Mutations in an antibody Fv against a bacterial hotdog fold thioesterase

The target is a bacterial hotdog fold thioesterase: MPVDHRTHQPLGLLHGGASVVLAETLGSVAATCCVDISKQYCVGLEINANHIKSARSGFVTGVAKPIHIGGRTQVWEIKIHNEKMELVCISRITMAVMDKK

The starting Fv, numbered sequentially along each chain, is: VH: EVQLQQSGAELVKPGSSVKISCKTSGDTFTDHFMNWVKQSHGKSLEWIGNIFPALDFTRYNQKFKGKATLTVDKSSSTAYIQLNSLTSEDSAVYYCARDKPVEGDGFLRYMDYWGQGTTLTVSS VL: DIVMTQSPASLSASVGDTVTITCRASEFIGFSLTWYQQKQGGSPQLLVYAADNLGDAVPSRFSGSGSGTQFSLKINRLQPEDFGTYYCQHNLGSRYAFGGGTKLEIK

Predicted structure:
């Protein structure tokens, strides 16, 4: 079953780097929610990002949607919108699923 | 104790290729990224790329695509960098460096162990 | 690409001094910043990770601070073994870049 993860983040100034920081956090949390943390953990393999609109103040909303949830890899789409519901950033994140020793 | 042991210094002619090894001992090999870093004389460190041996997953700094090829041999816990079409600009010390994620964040990482470095000299 | 700018490029100080080295990122990187120390003739070694966490066995006279785009490394009561070159590094976006380095020389 795909898992959607949504969050609202208060960001005063949103630069390209801030969008990537938020996307990495959302992807890591979403991926972790899809594994048994007593037995597994997730490692970030890759992220890409396209920056569309800026957000100067107020809040942004990040939504993580699964593209692929496998036993060894997961792929997530992260979209970040400003308060006008304009797309600020779109990211694709690849996570490895590793067994704990 | 974790150790990363690199192969010895290389003196080579322009246009040739070289392969540098980095062997891990004292910990698991396959569940950590192995990074390669270039340090030219009197200059800063440059990240070349990394490889995640468990999945044979590689990433390269765009500057080094076509120049460097990263591989691993899991059975010997050894990572390799191959450098092709060598010029004097490739003369440098090359380091392998393992990284470790910060607990609870899959992307935040730091290089916790470094190899001793391999000096590459490309001269005519 | 995110550019890491270190200052100063070089610094002379005496044993016992307190020194501060800075690192600026061209974009917001949160706390995805690491400091390394490279002594003459040696490999870089971990000093501070995630902006303000000391590596194992790193003396408490070292401290890191900052977030976002501006970061500092402070060395209190400078010791002879502290001279060398210090590098900052980010790893945001699965891309890694180092600052230009700060060479610390003991007077």
């Amino acid at each position: 079953m795909p898992v959607d993860h949504r969050t609202h983040q208060p960001l005063g100034l949103l630069h390209g780097g801030a969008s990537v920081v938020l996307a990495e956090t959302l992807g890591s949390v979403a991926a972790t929610c899809c594994v048994d943390i007593s037995k597994q953990y997730c490692v970030g393999l890759e992220i890409n990002a396209n920056h569309i609109k800026s957000a100067r103040s107020g809040f942004v909303t990040g939504v993580a949607k699964p593209i692929h949830i496998g036993g060894r890899t997961q792929v997530w789409e992260i979209k970040i919108h400003n308060e006008k519901m304009e797309l600020v950033c779109i990211s694709r994140i690849t996570m490895a699923v590793m067994d704990k020793k | 104790e974790v150790q990363l042991q690199q192969s010895g210094a290389e003196l080579v002619k322009p246009g040739s290729s070289v392969k540098i090894s980095c062997k891990t001992s004292g910990d698991t090999f396959t569940d950590h990224f192995m990074n390669w870093v270039k340090q030219s004389h009197g200059k800063s460190l440059e990240w070349i790329g990394n490889i995640f041996p468990a999945l044979d997953f590689t990433r390269y700094n765009q500057k080094f695509k076509g120049k460097a090829t990263l591989t691993v041999d899991k059975s010997s816990s050894t990572a390799y960098i191959q450098l092709n079409s060598l010029t004097s600009e490739d003369s440098a010390v090359y380091y392998c460096a393992r990284d470790k994620p910060v607990e609870g964040d899959g992307f935040l990482r730091y290089m916790d162990y470094w190899g001793q470095g391999t000096t590459l000299t490309v001269s005519s | 690409d995110i550019v890491m700018t270190q200052s100063p490029a070089s610094l002379s100080a005496s044993v016992g001094d307190t020194v501060t080295i800075t690192c600026r990122a061209s974009e917001f990187i949160g706390f995805s910043l690491t400091w390394y120390q490279q002594k003459q003739g040696g490999s870089p070694q971990l000093l501070v990770y995630a902006a303000d966490n000391l590596g194992d066995a790193v003396p408490s006279r070292f401290s890191g601070s900052g977030s976002g785009t501006q970061f500092s490394l402070k060395i209190n009561r400078l010791q002879p073994e502290d001279f060398g070159t210090y590098y900052c590094q980010h790893n945001l976006g699965s891309r890694y870049a180092f600052g230009g380095g700060t060479k610390l020389e003991i007077k």

All structures and binding effects described here are computed predictions, not experimental measurements.

Design 1. Heavy T58I/D99A/P101T/G104I changes one CDR-H2 and three CDR-H3 residues, none in steady contact with the target. Predicted binding is stronger than for the starting Fv, and this design becomes the baseline. Only T101 gains a contact, against target strand residue V43, while heavy D31 loses its salt bridge to target K101. The added packing may help, as may a change in loop shape, but no single mutation can be credited.

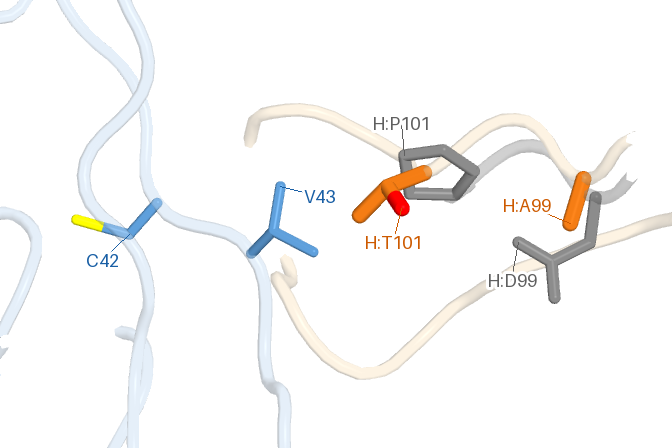
Heavy P101T and D99A are shown with target C42 and V43, with old side chains gray, new ones orange and target residues blue. Each close-up shows one of several predicted models, with close polar atoms joined by dashes; the description keeps to bonds found in a majority of the models.

Design 2. In heavy F57I/R109K, the original F57 of CDR-H2 lies against target L45 and E46, and R109 of CDR-H3 hydrogen-bonds to the backbone of target G44. The design is expected to be a weaker binder than the baseline. K109 keeps the hydrogen bond, but I57 only grazes L45, so lost coverage of the strand is the likelier cause.

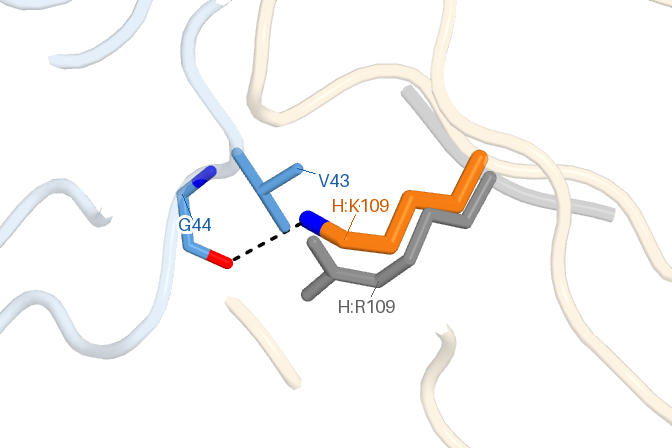
Heavy R109K is shown with target V43 and G44.

Design 3. Heavy F52W/F57W is combined with light G30Y/L92Y. Heavy F52 covers target V43, L45 and M98 beside F57, light L92 meets target helix residues V20 and V21, and light G30 brushes V21. Predicted binding is much weaker. The Fv cannot be placed with confidence, so the new contacts are unknown; enlarging all four residues may overcrowd the interface.

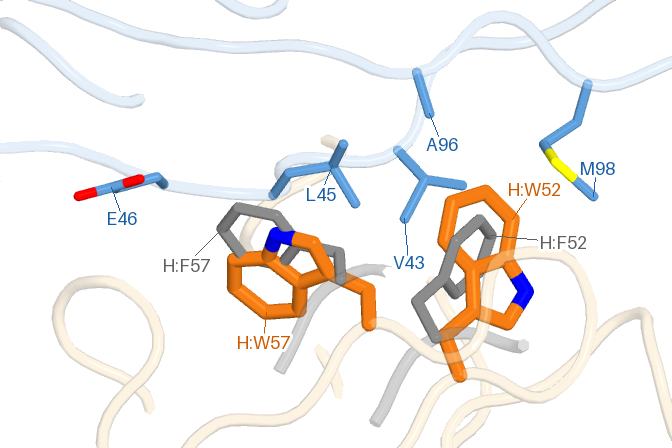
Heavy F52W and F57W are shown with target V43, L45, E46, A96 and M98.

Design 4. Heavy F57M/A99D/T101V/E103N alters F57 on target L45 and E46, the non-contacting A99, T101 on target V43, and E103, which touches target Y41 and forms a salt bridge with target K100. A much weaker binder is expected. V101 still meets V43, but M57 reaches only L45 and N103 has no steady partner. These losses may contribute, as may restoring the aspartate at 99.

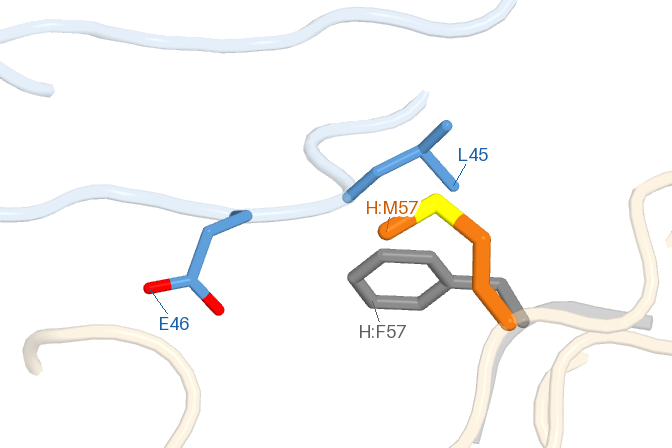
Heavy F57M is shown with target L45 and E46.

Design 5. Heavy D31Y/F33L/F57L/F107Y changes F57 and two CDR-H1 residues: D31, against target M98, and F33, against target V43 and L45. It also changes F107 of CDR-H3, which sits among target E24, G44, E46, I47, I93 and M95. Predicted binding is much weaker than the baseline's, and no reliable pose emerges. Plausibly the leucines cover the strand poorly, or the tyrosine hydroxyl fits badly in the largely nonpolar site at 107.

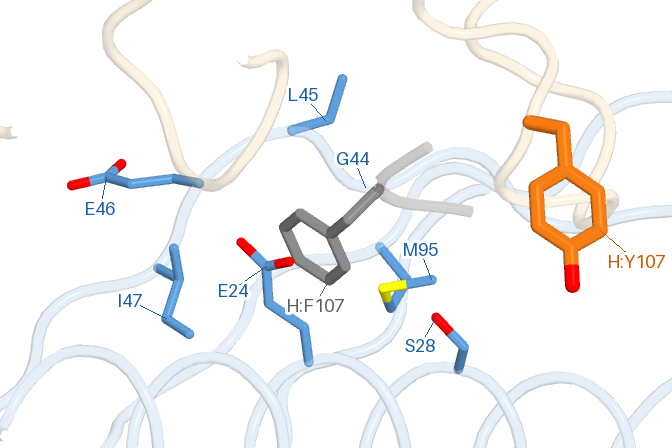
Heavy F107Y, overlaid on the earlier design's pose, is shown with target E24, G44, I47 and M95.

Design 6. Heavy R59S accompanies light S32Y. Heavy R59 makes only marginal contact with target L45, and light S32 has no steady contact. Predicted binding is essentially unchanged, and the baseline is retained. S59 no longer reaches the target, while Y32 rests against target V21 and E24 and hydrogen-bonds to E24. Either both effects are small or they offset each other.

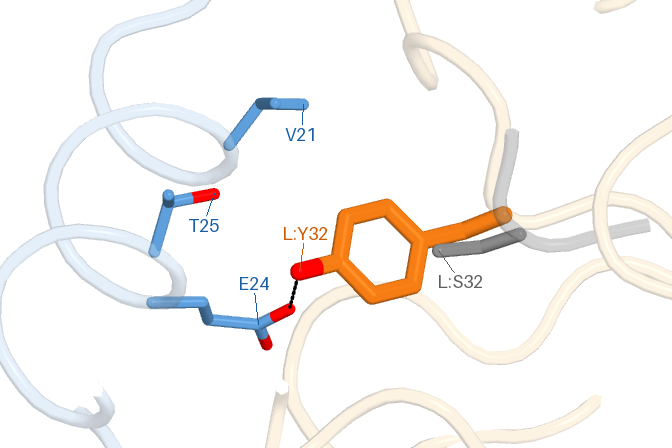
Light S32Y is shown with target V21, E24 and T25.

Design 7. Heavy D105K/R109L replaces two charged CDR-H3 residues: D105, which skims target S28, and R109, which bonds to the target G44 backbone. This design is expected to be a much weaker binder. Its pose is uncertain, but a leucine side chain cannot donate the hydrogen bond that both arginine and lysine supply at 109. The charge reversal at 105 may also matter.

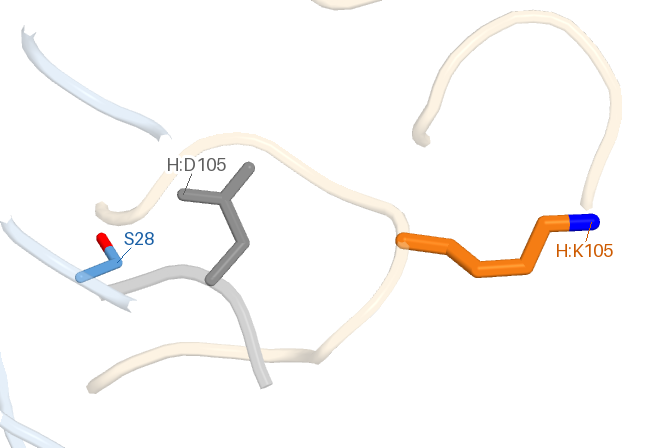
Heavy D105K, overlaid on the earlier design's pose, is shown with target S28.

Design 8. Heavy F52S/F107P is paired with light F28V/L92E. The two heavy phenylalanines contact the target's strands, while light F28 (on target A18 and V21) and L92 (on target V20 and V21) cover its helix. Predicted binding is much weaker, with no dependable placement of the Fv. Removing three aromatic rings and putting a charge beside valines probably strips away much of the hydrophobic contact.

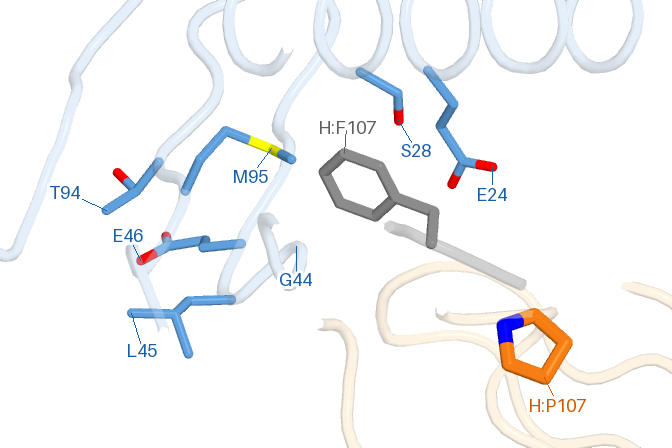
Heavy F107P, overlaid on the earlier design's pose, is shown with target E24, G44, E46 and M95.

Design 9. Heavy F57Y/G106Y adds a hydroxyl to the ring on target L45 and E46, and a side chain to G106, whose backbone hydrogen-bonds to target S28 and the G44 backbone. The result is expected to be a weaker binder. Yet Y57 gains a hydrogen bond to target E46, and Y106 keeps the backbone bonds, contacts target S28, C42, V43 and M95, and hydrogen-bonds to target T32. The cost may lie in rearranging the loop: heavy T101 leaves target V43, heavy E103 loses its salt bridge, and heavy D105 lies near the like charge of target E24.

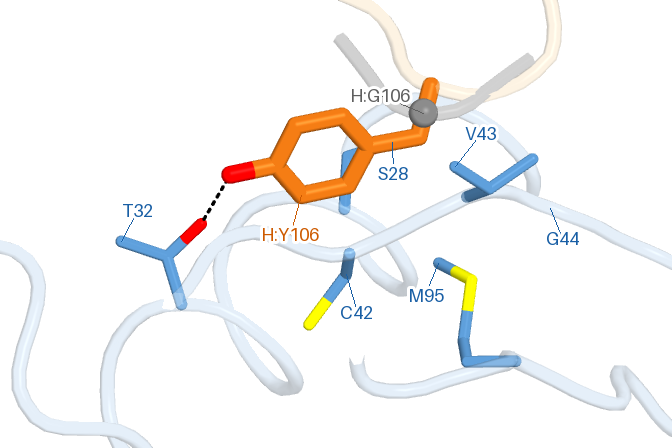
Heavy G106Y is shown with target S28, T32, C42, V43, G44 and M95.

Design 10. Heavy F57I/R59I/D105L/F107S replaces F57 on the target strand, R59 and D105 at the fringes of target L45 and S28, and the extensively contacting F107. Predicted binding is much weaker. The isoleucines only graze L45, and L105 only grazes target T25 and S28. S107 touches target E24 and hydrogen-bonds to S28, while heavy G106 loses its bond to S28. Serine leaves target I47, I93 and M95 without a partner at 107, probably a major cost.

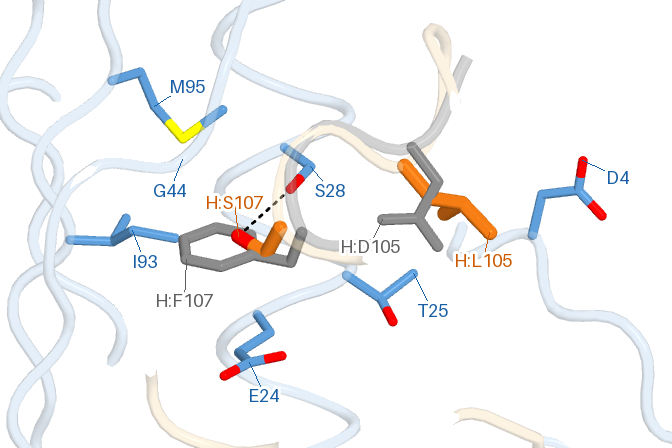
Heavy F107S and D105L are shown with target E24, T25, S28, I93 and M95.

Design 11. Heavy F57L and light F28L exchange phenylalanine for leucine against target L45 and E46 and against target A18 and V21, respectively. A much weaker binder is expected. L57 retains only L45 and L28 only A18, although heavy L55 now reaches L45. Hydrophobicity alone seems insufficient, and at least one of these sites probably needs the reach of a ring.

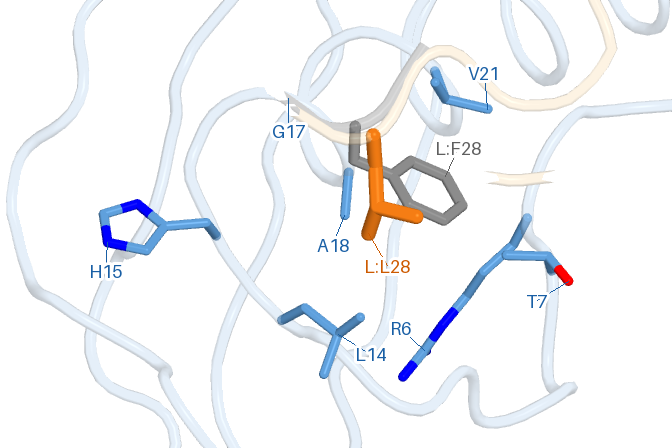
Light F28L is shown with target H15, G17, A18 and V21.

Design 12. Heavy E103P/D105F removes two CDR-H3 acids: E103, which meets target Y41 and K100, and D105, which skims target S28. Predicted binding is stronger, and both mutations enter the baseline. F105 lies against target helix residue T25, P103 has no steady contact, and light E27 hydrogen-bonds to the target G17 backbone. The E103 salt bridge is lost, as are heavy D27's salt bridge to target K101 and heavy T101's contact with target V43. Better helix packing, less negative charge near target E24 or a stiffer loop could outweigh these losses.

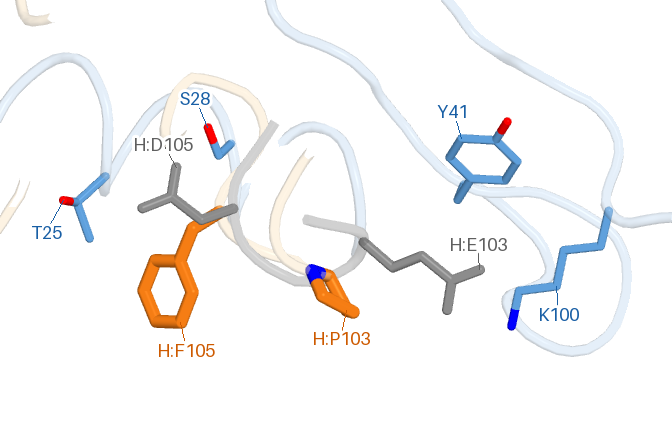
Heavy D105F and E103P are shown with target T25, S28, Y41 and K100.

Design 13. Heavy F33V is combined with light S94R. Heavy F33 now rests on target L45, and light S94 lightly touches target E24 and L45 through I47. Against the new baseline, predicted binding is much weaker. R94 forms a salt bridge with target E46, but V33 has no steady contact, and heavy D31 and F52 lose target M98 and V43, respectively. The salt bridge apparently does not make up for looser packing along the strands.

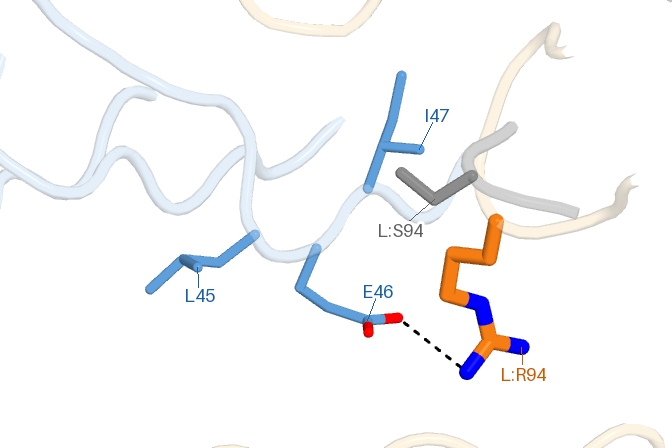
Light S94R is shown with target L45, E46 and I47.

Design 14. Heavy F107Q and light E27D alter the ring between the target's helix and strands and the acid that bonds to the target G17 backbone. The design is expected to be a weaker binder. D27 keeps that bond. Q107 touches target E24, G44 and M95 and hydrogen-bonds to target S28 and the G44 backbone, but no longer reaches E46, I47 or I93. Heavy G106 loses its own bonds to S28 and G44, so glutamine seems merely to take over those partners while giving up nonpolar contact.

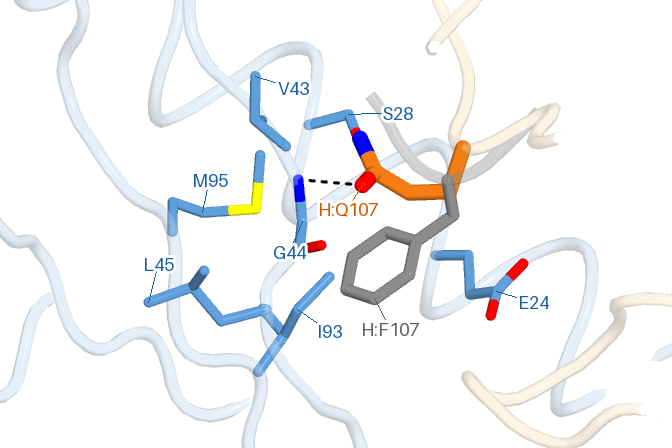
Heavy F107Q is shown with target E24, S28, G44, I93 and M95.

Design 15. Heavy F33E/F52R/F107L comes with light I29V. Heavy F33 and F52 share target L45, F107 reaches target I47, I93 and M95, and light I29 brushes target V21. Predicted binding is much weaker, and the pose is unresolved. Placing charges on the nonpolar patch around L45 is a likely penalty, and leucine may underfill the site at 107.

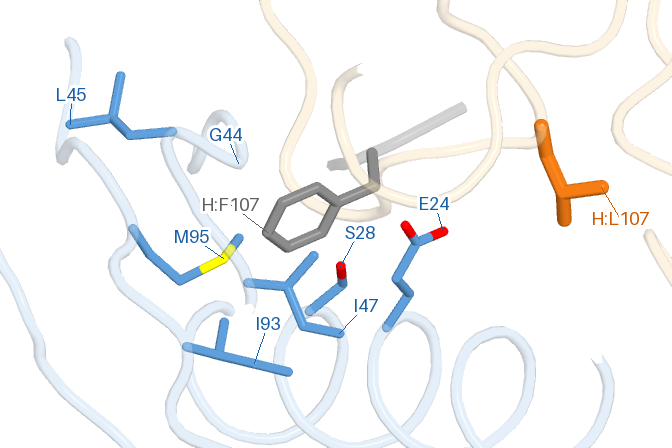
Heavy F107L, overlaid on the earlier design's pose, is shown with target E24, G44, I47, I93 and M95.

Design 16. Heavy F52P and light I29Y replace the ring on target V43, L45 and M98 and a residue at the edge of target V21. This pair is expected to give a much weaker binder. P52 barely reaches L45. Y29 settles against V21, but light F28 loses V21 and light L92 loses target G17. Both the uncovered strand patch and the disturbed helix contacts probably contribute.

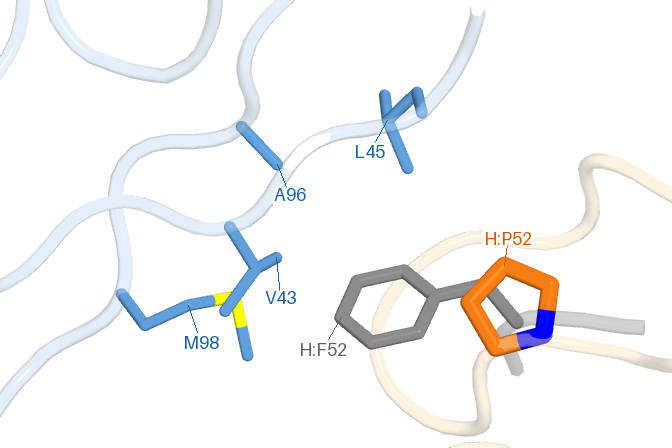
Heavy F52P is shown with target V43, L45, A96 and M98.

Design 12, carrying heavy T58I/D99A/P101T/E103P/G104I/D105F, is the best overall. Its predicted binding is stronger than that of the starting Fv, and its interface is modelled with moderate confidence.

Its sequence is: VH: EVQLQQSGAELVKPGSSVKISCKTSGDTFTDHFMNWVKQSHGKSLEWIGNIFPALDFIRYNQKFKGKATLTVDKSSSTAYIQLNSLTSEDSAVYYCARAKTVPIFGFLRYMDYWGQGTTLTVSS VL: DIVMTQSPASLSASVGDTVTITCRASEFIGFSLTWYQQKQGGSPQLLVYAADNLGDAVPSRFSGSGSGTQFSLKINRLQPEDFGTYYCQHNLGSRYAFGGGTKLEIK

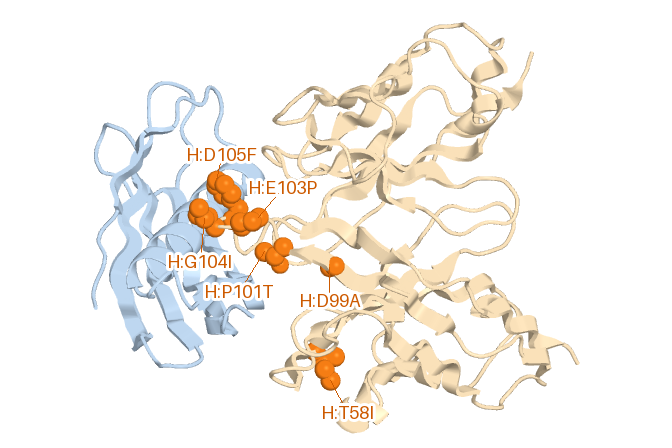
The final complex is shown with the target pale blue, the binder pale orange and side chains that differ from the start as orange spheres.

The predictions favor a binder that covers both the target's strands and its adjoining helix with aromatic and other nonpolar side chains. Heavy F107 occupies the site lined by target E24, I47, I93 and M95, while heavy F33, F52 and F57 converge on target L45. Light F28 and L92 cover the helix around target V21. Every design replacing one of these residues has weaker predicted binding, although each carries other mutations too.

The favored polar contacts mostly involve backbone atoms. Heavy G106 bonds to target S28 and G44, heavy 109 needs a donor such as arginine to reach the G44 backbone, and light E27 and G93 bond to target G17 and E24. The predicted gains come mainly with changes in CDR-H3 that leave this core intact, including fewer acids and a phenylalanine at heavy 105 against target T25. The predictions disfavor shrinking the core rings, enlarging several contact residues at once, placing charges on the nonpolar patches, and trading established packing for a new hydrogen bond or salt bridge.